The target was a nuclear transport factor 2 family protein from Actinomycetospora.

Target sequence: MTVTVSTDHPNLVRLRGALEALAGGDVEPTVALMHPDVVMINDIGAGPWRELRGRDAVLGFWFAFGGFFAGTFGQEILAGWGFDDGVVLLVHERGEVNGAVFDNRAIYQALLGPDGRMTELRTMDMDRAGIETFWGCALARR

Starting minibinder sequence: YNKEAVEEFVKELKKKNVKNMSKKEAKKIVGKLQGKAVDRMLDQGVSVDDIPATLLQMGIKLFHYLR

Predicted starting complex, target first:
């Protein structure tokens, strides 16, 4: 079953644009979008990085995670929904570490505060068994 | 976390002039440096929790170095 709903809600457009800029190396839209005290709460797809507090930590995680995959990590937004107080994304994530393949679909939930900046980002994984196996081996194999 | 590993990582970023590399080359070099740090920490027998915490601190330093 394929879910291909997308909207033109301003919050979805803004978050998608920030993520695209971040993937291209421009962090500033993401910095502007995040509340300084943002919290990121990750399921198992982020491996050992389960809870990150503060904008520096969330962006530091992005660089740590990307470096761990040595530049092979990529993501594609499959669907998105924007609301006045949040954004939900369905994302396909792929990467490789020493021949082991990371392949996951994740749900990202972003909550926006009154000033329109992200106060919480939560990720939840759909392809759990494979991801558990990947992380169980990946740190030991580096 | 392993503060010495983070300091060495930052020294290597500057020594190799990573901020002036192409994005593709920078990602490759950063990955190699992180891998060496993980291997060294495993050889030293550090706590299992110290490795992810150290990698996070490296990511924070890298973010600020590149910005």
């Amino acid at each position: 079953m394929t879910v291909t709903v997308s909207t033109d809600h301003p919050n979805l457009v803004r978050l998608r644009g920030a993520l695209e800029a971040l993937a291209g190396g421009d962090v500033e839209p993401t910095v502007a979008l995040m509340h300084p005290d943002v919290v990121m709460i990750n399921d198992i797809g982020a491996g050992p990085w389960r809870e990150l507090r503060g904008r520096d930590a969330v962006l530091g995680f992005w660089f740590a995670f990307g470096g761990f995959f040595a530049g092979t990590f990529g993501q594609e937004i499959l669907a998105g929904w924007g609301f006045d107080d949040g954004v939900v994304l369905l994302v396909h994530e792929r990467g490789e570490v020493n021949g082991a393949v990371f392949d996951n679909r994740a749900i990202y939930q972003a909550l926006l505060g009154p000033d329109g900046r992200m106060t919480e980002l939560r990720t939840m994984d759909m392809d759990r068994a494979g991801i558990e196996t990947f992380w169980g081996c990946a740190l030991a194999r580096r | 976390y392993n503060k010495e590993a983070v300091e060495e990582f930052v020294k290597e970023l500057k020594k190799k002039n990573v901020k002036n590399m192409s994005k593709k080359e920078a990602k490759k070099i950063v990955g190699k440096l992180q891998g060496k740090a993980v291997d060294r920490m495993l050889d030293q027998g550090v706590s299992v929790d110290d490795i992810p915490a150290t990698l996070l601190q490296m990511g924070i330093k890298l973010f600020h170095y590149l910005r």

All structures and outcomes described here were predicted by computer, and none was measured experimentally.

The first variant combined L55→M and L66→K, which were predicted to make the binder less potent than the starting design, the initial baseline. Both leucines sat in binder helix 3, L55 against target W49 and L66 against target F63. The variant could not be placed reliably on the target, so its contacts were unknown. Lysine may have been a poor partner for an aromatic ring, but neither replacement was tested alone.

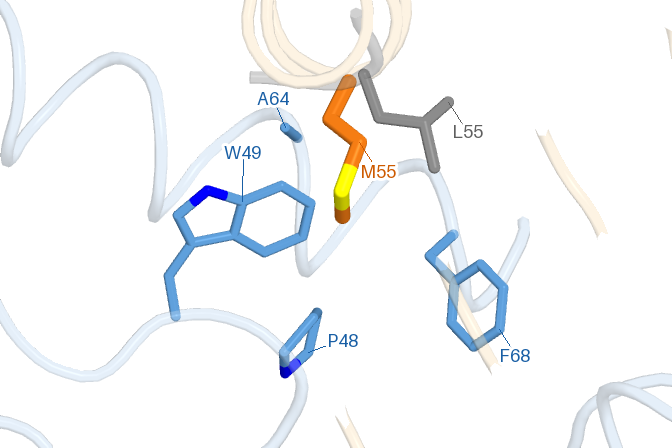
L55→M, with the old side chain in gray, the new one in orange, and target P48, W49, A64 and F68 in blue. In every panel, a dashed line is a polar contact in that particular model; only those that persist from model to model count as bonds in the text.

If L55→W were made, binding would probably be compromised. The leucine had rested on target W49, whereas tryptophan yielded no dependable model of the complex. A bulky indole may not have fitted where the compact leucine did, and L55 stayed.

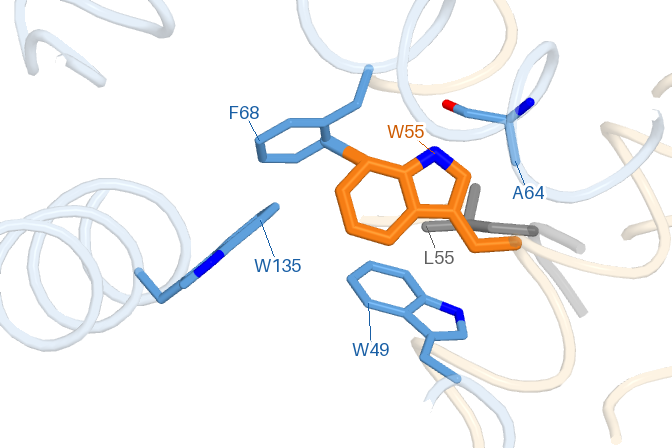
L55→W with target W49, A64, F68 and W135.

With L62→M, the binder's predicted hold on the target loosened. L62, also in helix 3, had lain against target F63, but the variant's binding position was uncertain. Methionine is similarly hydrophobic, so leucine's branched, less flexible shape may have mattered.

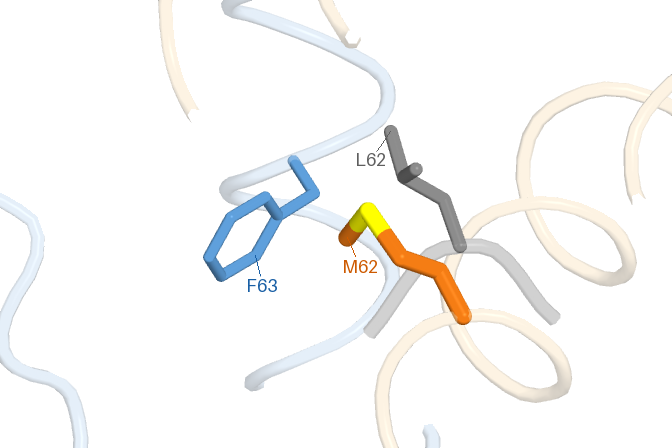
L62→M beside target F63.

The affinity of the variant with L56→W and R67→H was estimated to be lower than the baseline's. In helix 3, L56 had nestled against target L52, G60 and F61, while the terminal R67 formed a salt bridge with target E28 and touched target V31. No trustworthy complex emerged. Tryptophan could have crowded its site, and the shorter, mostly neutral histidine would be a poor substitute in a salt bridge.

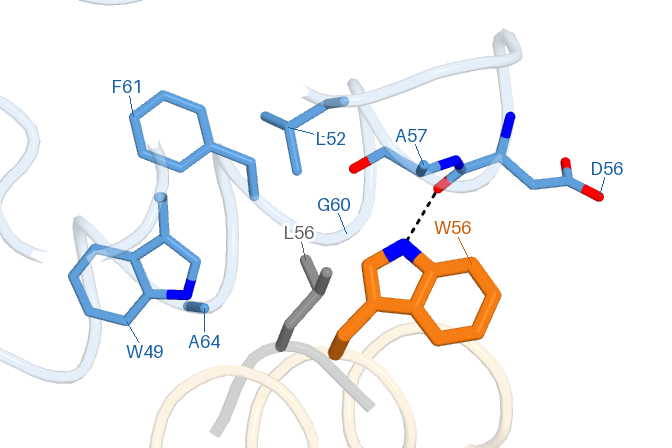
L56→W among target W49, L52, G60 and F61.

L56→I with R67→L was expected to render the binder less potent. The new contacts were again unresolved. Isoleucine moved the branch point of the side chain facing target L52, G60 and F61, and leucine removed the charge that had paired with target E28. Either could have been responsible.

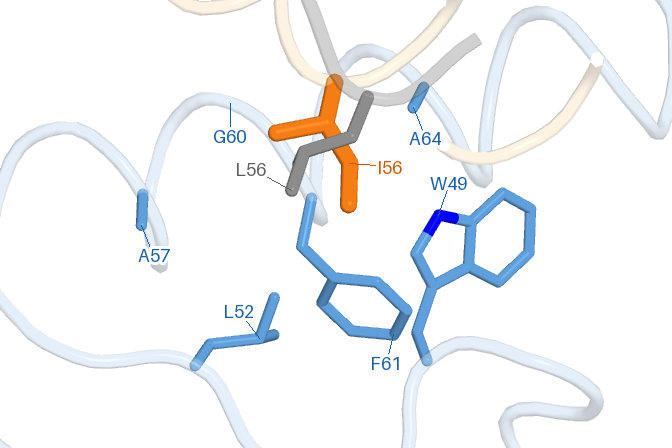
L56→I with target L52, A57, G60 and F61.

If L56→M were made alone, binding would probably suffer. No reliable arrangement showed whether methionine could keep leucine's contacts with target L52, G60 and F61, but hydrophobicity alone seemed insufficient here. The starting design remained the baseline.

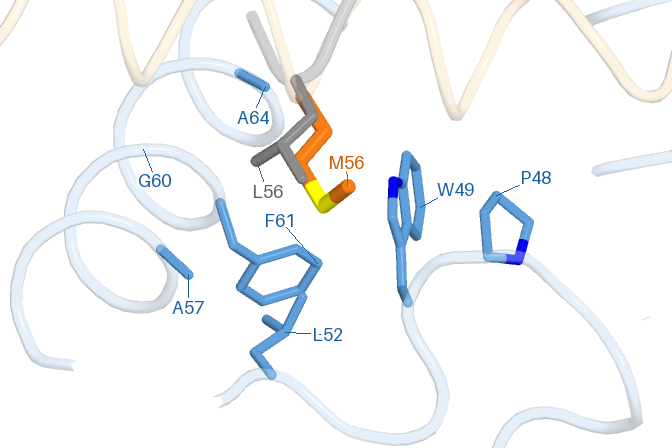
L56→M near target L52, G60, F61 and A64.

With G35→N, the modelled hold tightened. The glycine, in binder helix 2, had only grazed target R142, whereas asparagine formed a hydrogen bond to it. An amide oxygen is a natural acceptor for arginine, which plausibly explained the gain. This variant became the baseline.

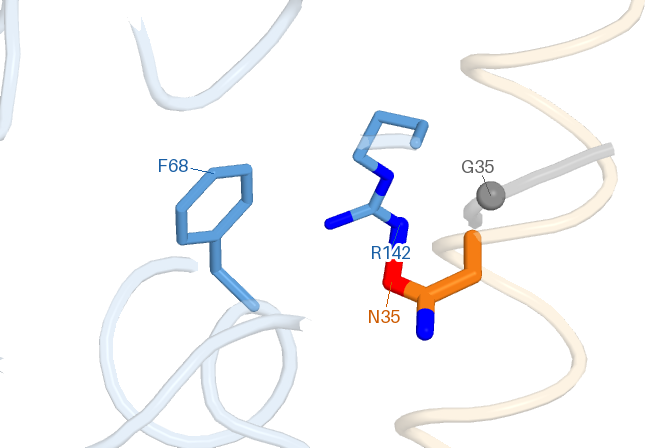
G35→N with target F68 and R142.

For N35→Q with P52→F, affinity was estimated to be higher than the baseline's. Glutamine traded the hydrogen bond to target R142 for packing against target F68. In helix 3, phenylalanine kept proline's contacts with target P48 and W49, including the backbone hydrogen bond to W49, and also reached target A46, W135 and L139. Fuller coverage of that hydrophobic patch was a likely contributor, though the replacements were not separated. Both were carried forward.

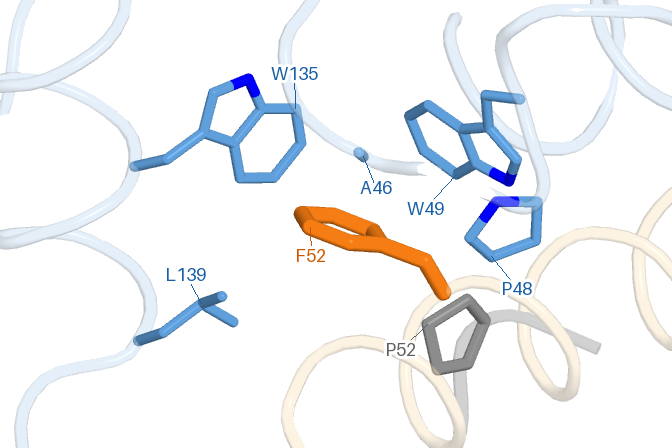
P52→F with target A46, P48, W49, W135 and L139.

F52→V was predicted to leave the binder far less potent. Valine retained the contacts with target P48 and W49 and the backbone hydrogen bond, but fell short of target A46, W135 and L139. Binder Q35 also came away from target F68. This suggested that the reach of the aromatic ring mattered, and F52 stayed.

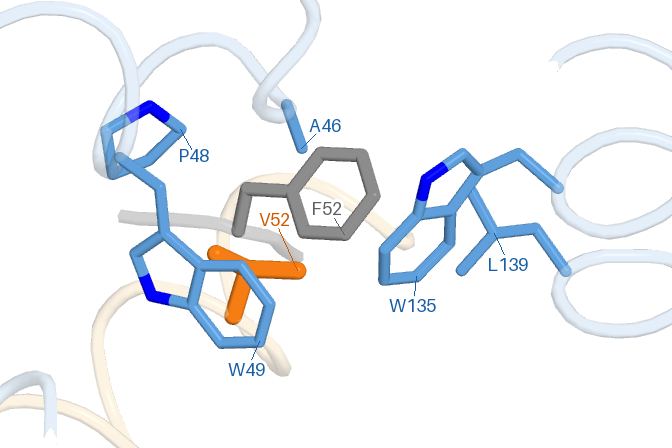
F52→V with target A46, P48, W49, W135 and L139.

If K27→P and Q35→N were made together, binding would probably improve. In helix 2, K27 had leaned on target G71, while proline only brushed target G67, A70 and G71. Asparagine kept the packing against target F68 and added hydrogen bonds to that residue's backbone and to target R142. Binder K23 shifted from target G25 to G24. The shorter amide appeared well suited to this site, although its share of the gain was unknown. Both replacements entered the baseline.

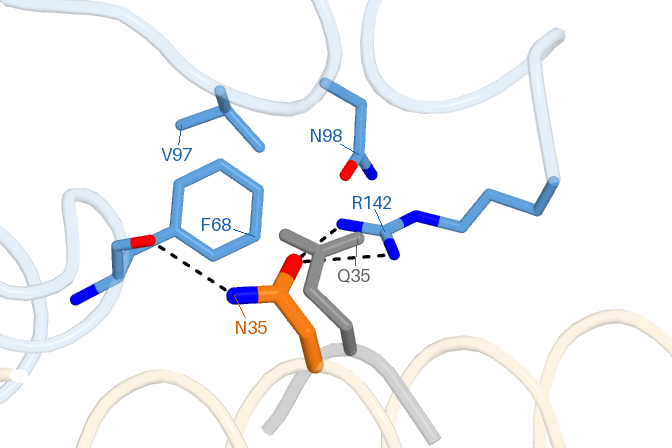
Q35→N near target F68, V97, N98 and R142.

With L42→F, the computed hold loosened. This helix 2 leucine had touched target L139 and R142, and phenylalanine kept only R142. Binder N35 also lost both interactions with target F68, and binder K23 its packing against target G24. The larger ring may have nudged the helix out of position, and L42 was retained.

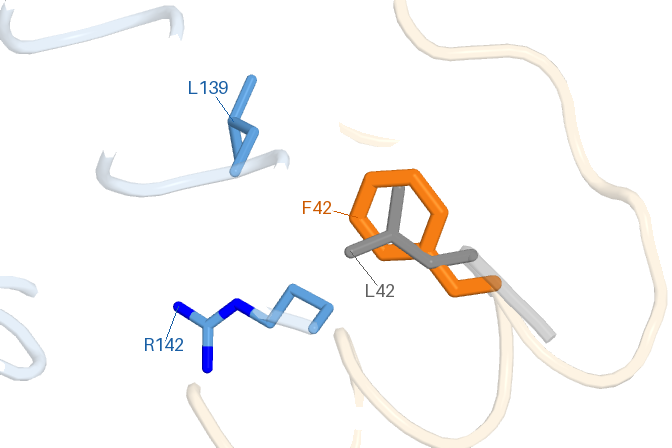
L42→F beside target L139 and R142.

The variant with V48→L and R67→A had a lower estimated affinity than the baseline. At position 48 in helix 3, valine and leucine alike scarcely reached target L139. Alanine gave up arginine's salt bridge to target E28 and its contact with target V31, and binder K23 stopped packing against target G24. Losing the arginine seemed the likelier cause, consistent with the earlier variants that replaced it. Neither replacement was kept.

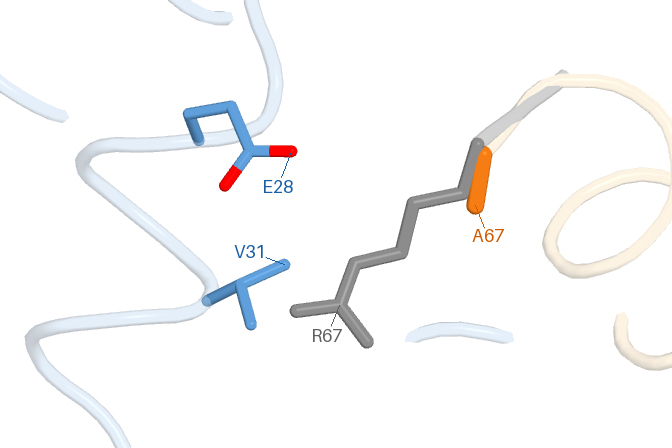
R67→A with target E28 and V31.

K28→L with L56→F was predicted to render the binder much less potent. Position 28 in helix 2 lost a marginal contact with target A70. At position 56, phenylalanine left target L52 and met target W49, A57, G60 and F61. Binder L55 gained target F68, but binder N35 lost its packing there and its hydrogen bond to target R142, and binder K23 its packing against target G24. The ring may have reseated the binder at the expense of other contacts, though its effect was not isolated. The pair was dropped.

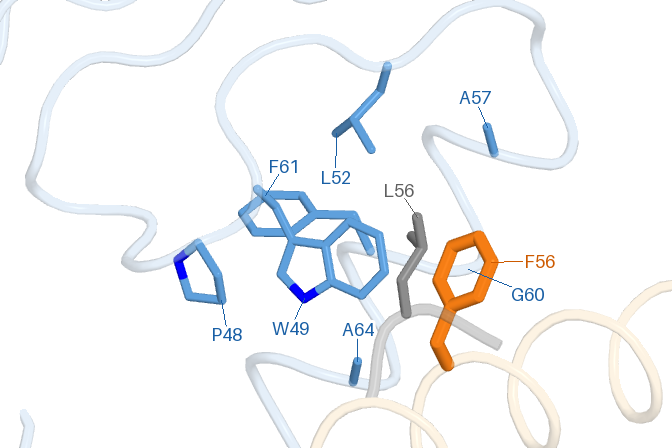
L56→F among target W49, L52, A57, G60 and F61.

If Q34→M were made, binding would probably be improved. In helix 2, glutamine had touched target G67 and hydrogen-bonded to the backbone of target F68. Methionine gave up that bond and lay across target A64 and G67. Binder V30 also met target G67, while binder I60 left target A57. The small alanine and glycine presumably offered a flat surface that suited a nonpolar chain. M34 joined the baseline.

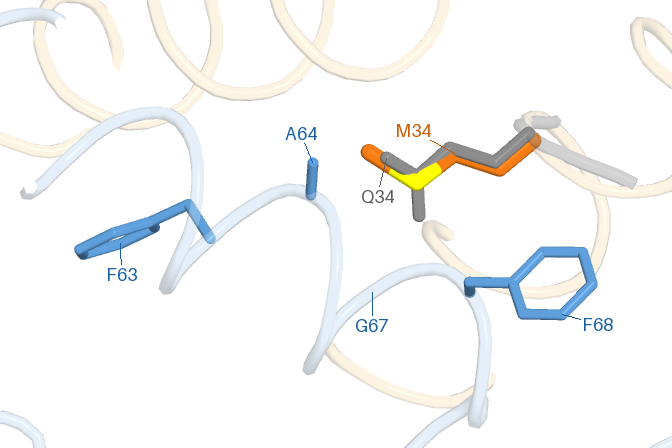
Q34→M with target F63, A64, G67 and F68.

With K28→Y, the predicted hold was essentially unchanged. Tyrosine, like lysine, only skimmed target A70, suggesting a peripheral position. Binder I60 regained target A57 without evident benefit, and K28 stayed.

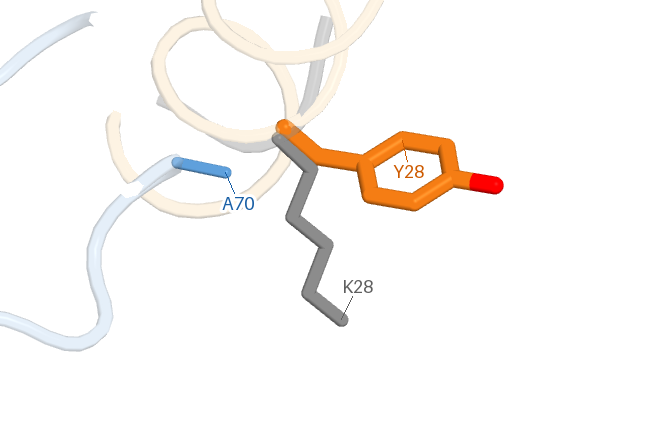
K28→Y beside target A70.

For I60→W with F63→M, both in binder helix 3, affinity was estimated to be below the baseline's. I60 had sat against target G60, whereas tryptophan made only glancing contact with target D56 and G60. Methionine kept target L59 and F63 but lost target V27 and V31. Binder M34 and L55 gained target F68, yet M34 left target A64, and hydrogen bonds vanished between binder K23 and target G24 and between binder H64 and target D56. Either replacement could have disturbed the fit, and neither was adopted.

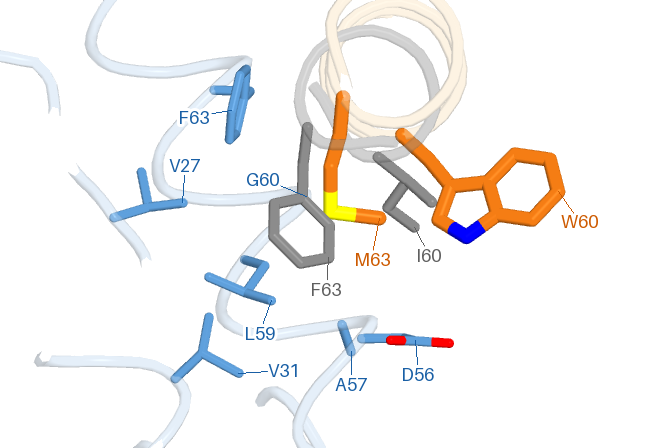
I60→W and F63→M with target V27, V31, D56, L59, G60 and F63.

D49→E was expected to leave the binder about equally potent. The helix 3 aspartate had rested against target P48, and the longer glutamate lightly touched target G47 and P48. The charge was conserved and this contact apparently mattered little, so the baseline stood.

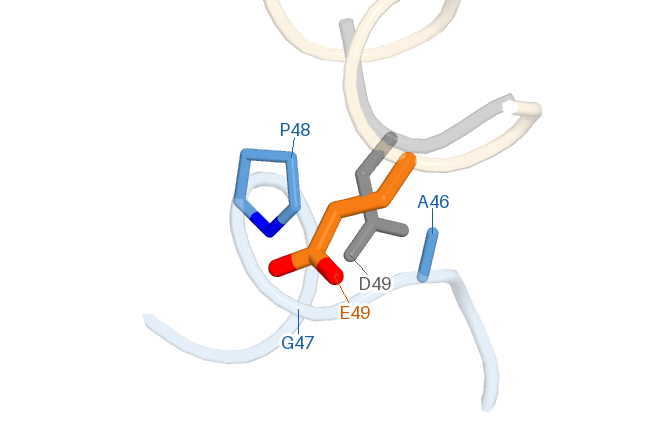
D49→E near target A46, G47 and P48.

The best design overall carried K27→P, Q34→M, G35→N and P52→F. It was predicted to bind far better than the starting design, with a confidently modelled interface.

Final sequence: YNKEAVEEFVKELKKKNVKNMSKKEAPKIVGKLMNKAVDRMLDQGVSVDDIFATLLQMGIKLFHYLR

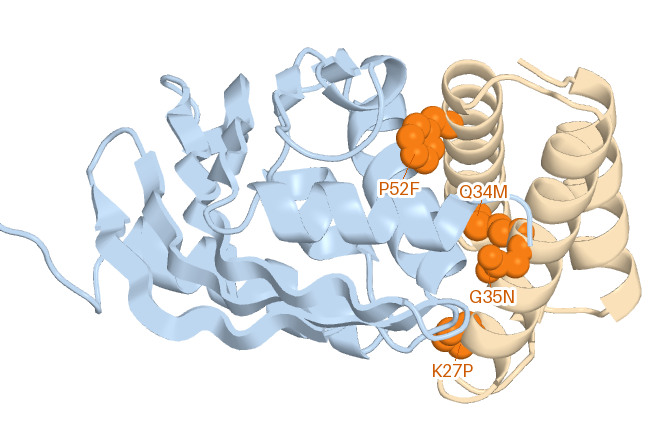
The whole final complex, with the target in pale blue, the binder in pale orange, and side chains that differ from the start as orange spheres.

The predictions favored an aromatic ring at binder position 52, large enough to span target A46, P48, W49, W135 and L139. In helix 2 they favored nonpolar M34 over target A64 and G67, the short amide of N35 at target F68, and L42 against target L139. Further along helix 3, the preferred design kept leucines at 55, 56, 62 and 66, together with I60 and F63. Polar contacts bordered this hydrophobic face: binder K23, D39, H64 and R67 paired with target G24, R142, D56 and E28, respectively.

The predictions argued against shrinking binder F52 to valine, placing aromatic bulk at 42 or 55, and exchanging leucine for methionine at 56 or 62. Aromatic rings at 56 or 60, methionine at 55 or 63, lysine at 66 and removal of R67 also looked unfavorable, although that evidence came only from paired replacements.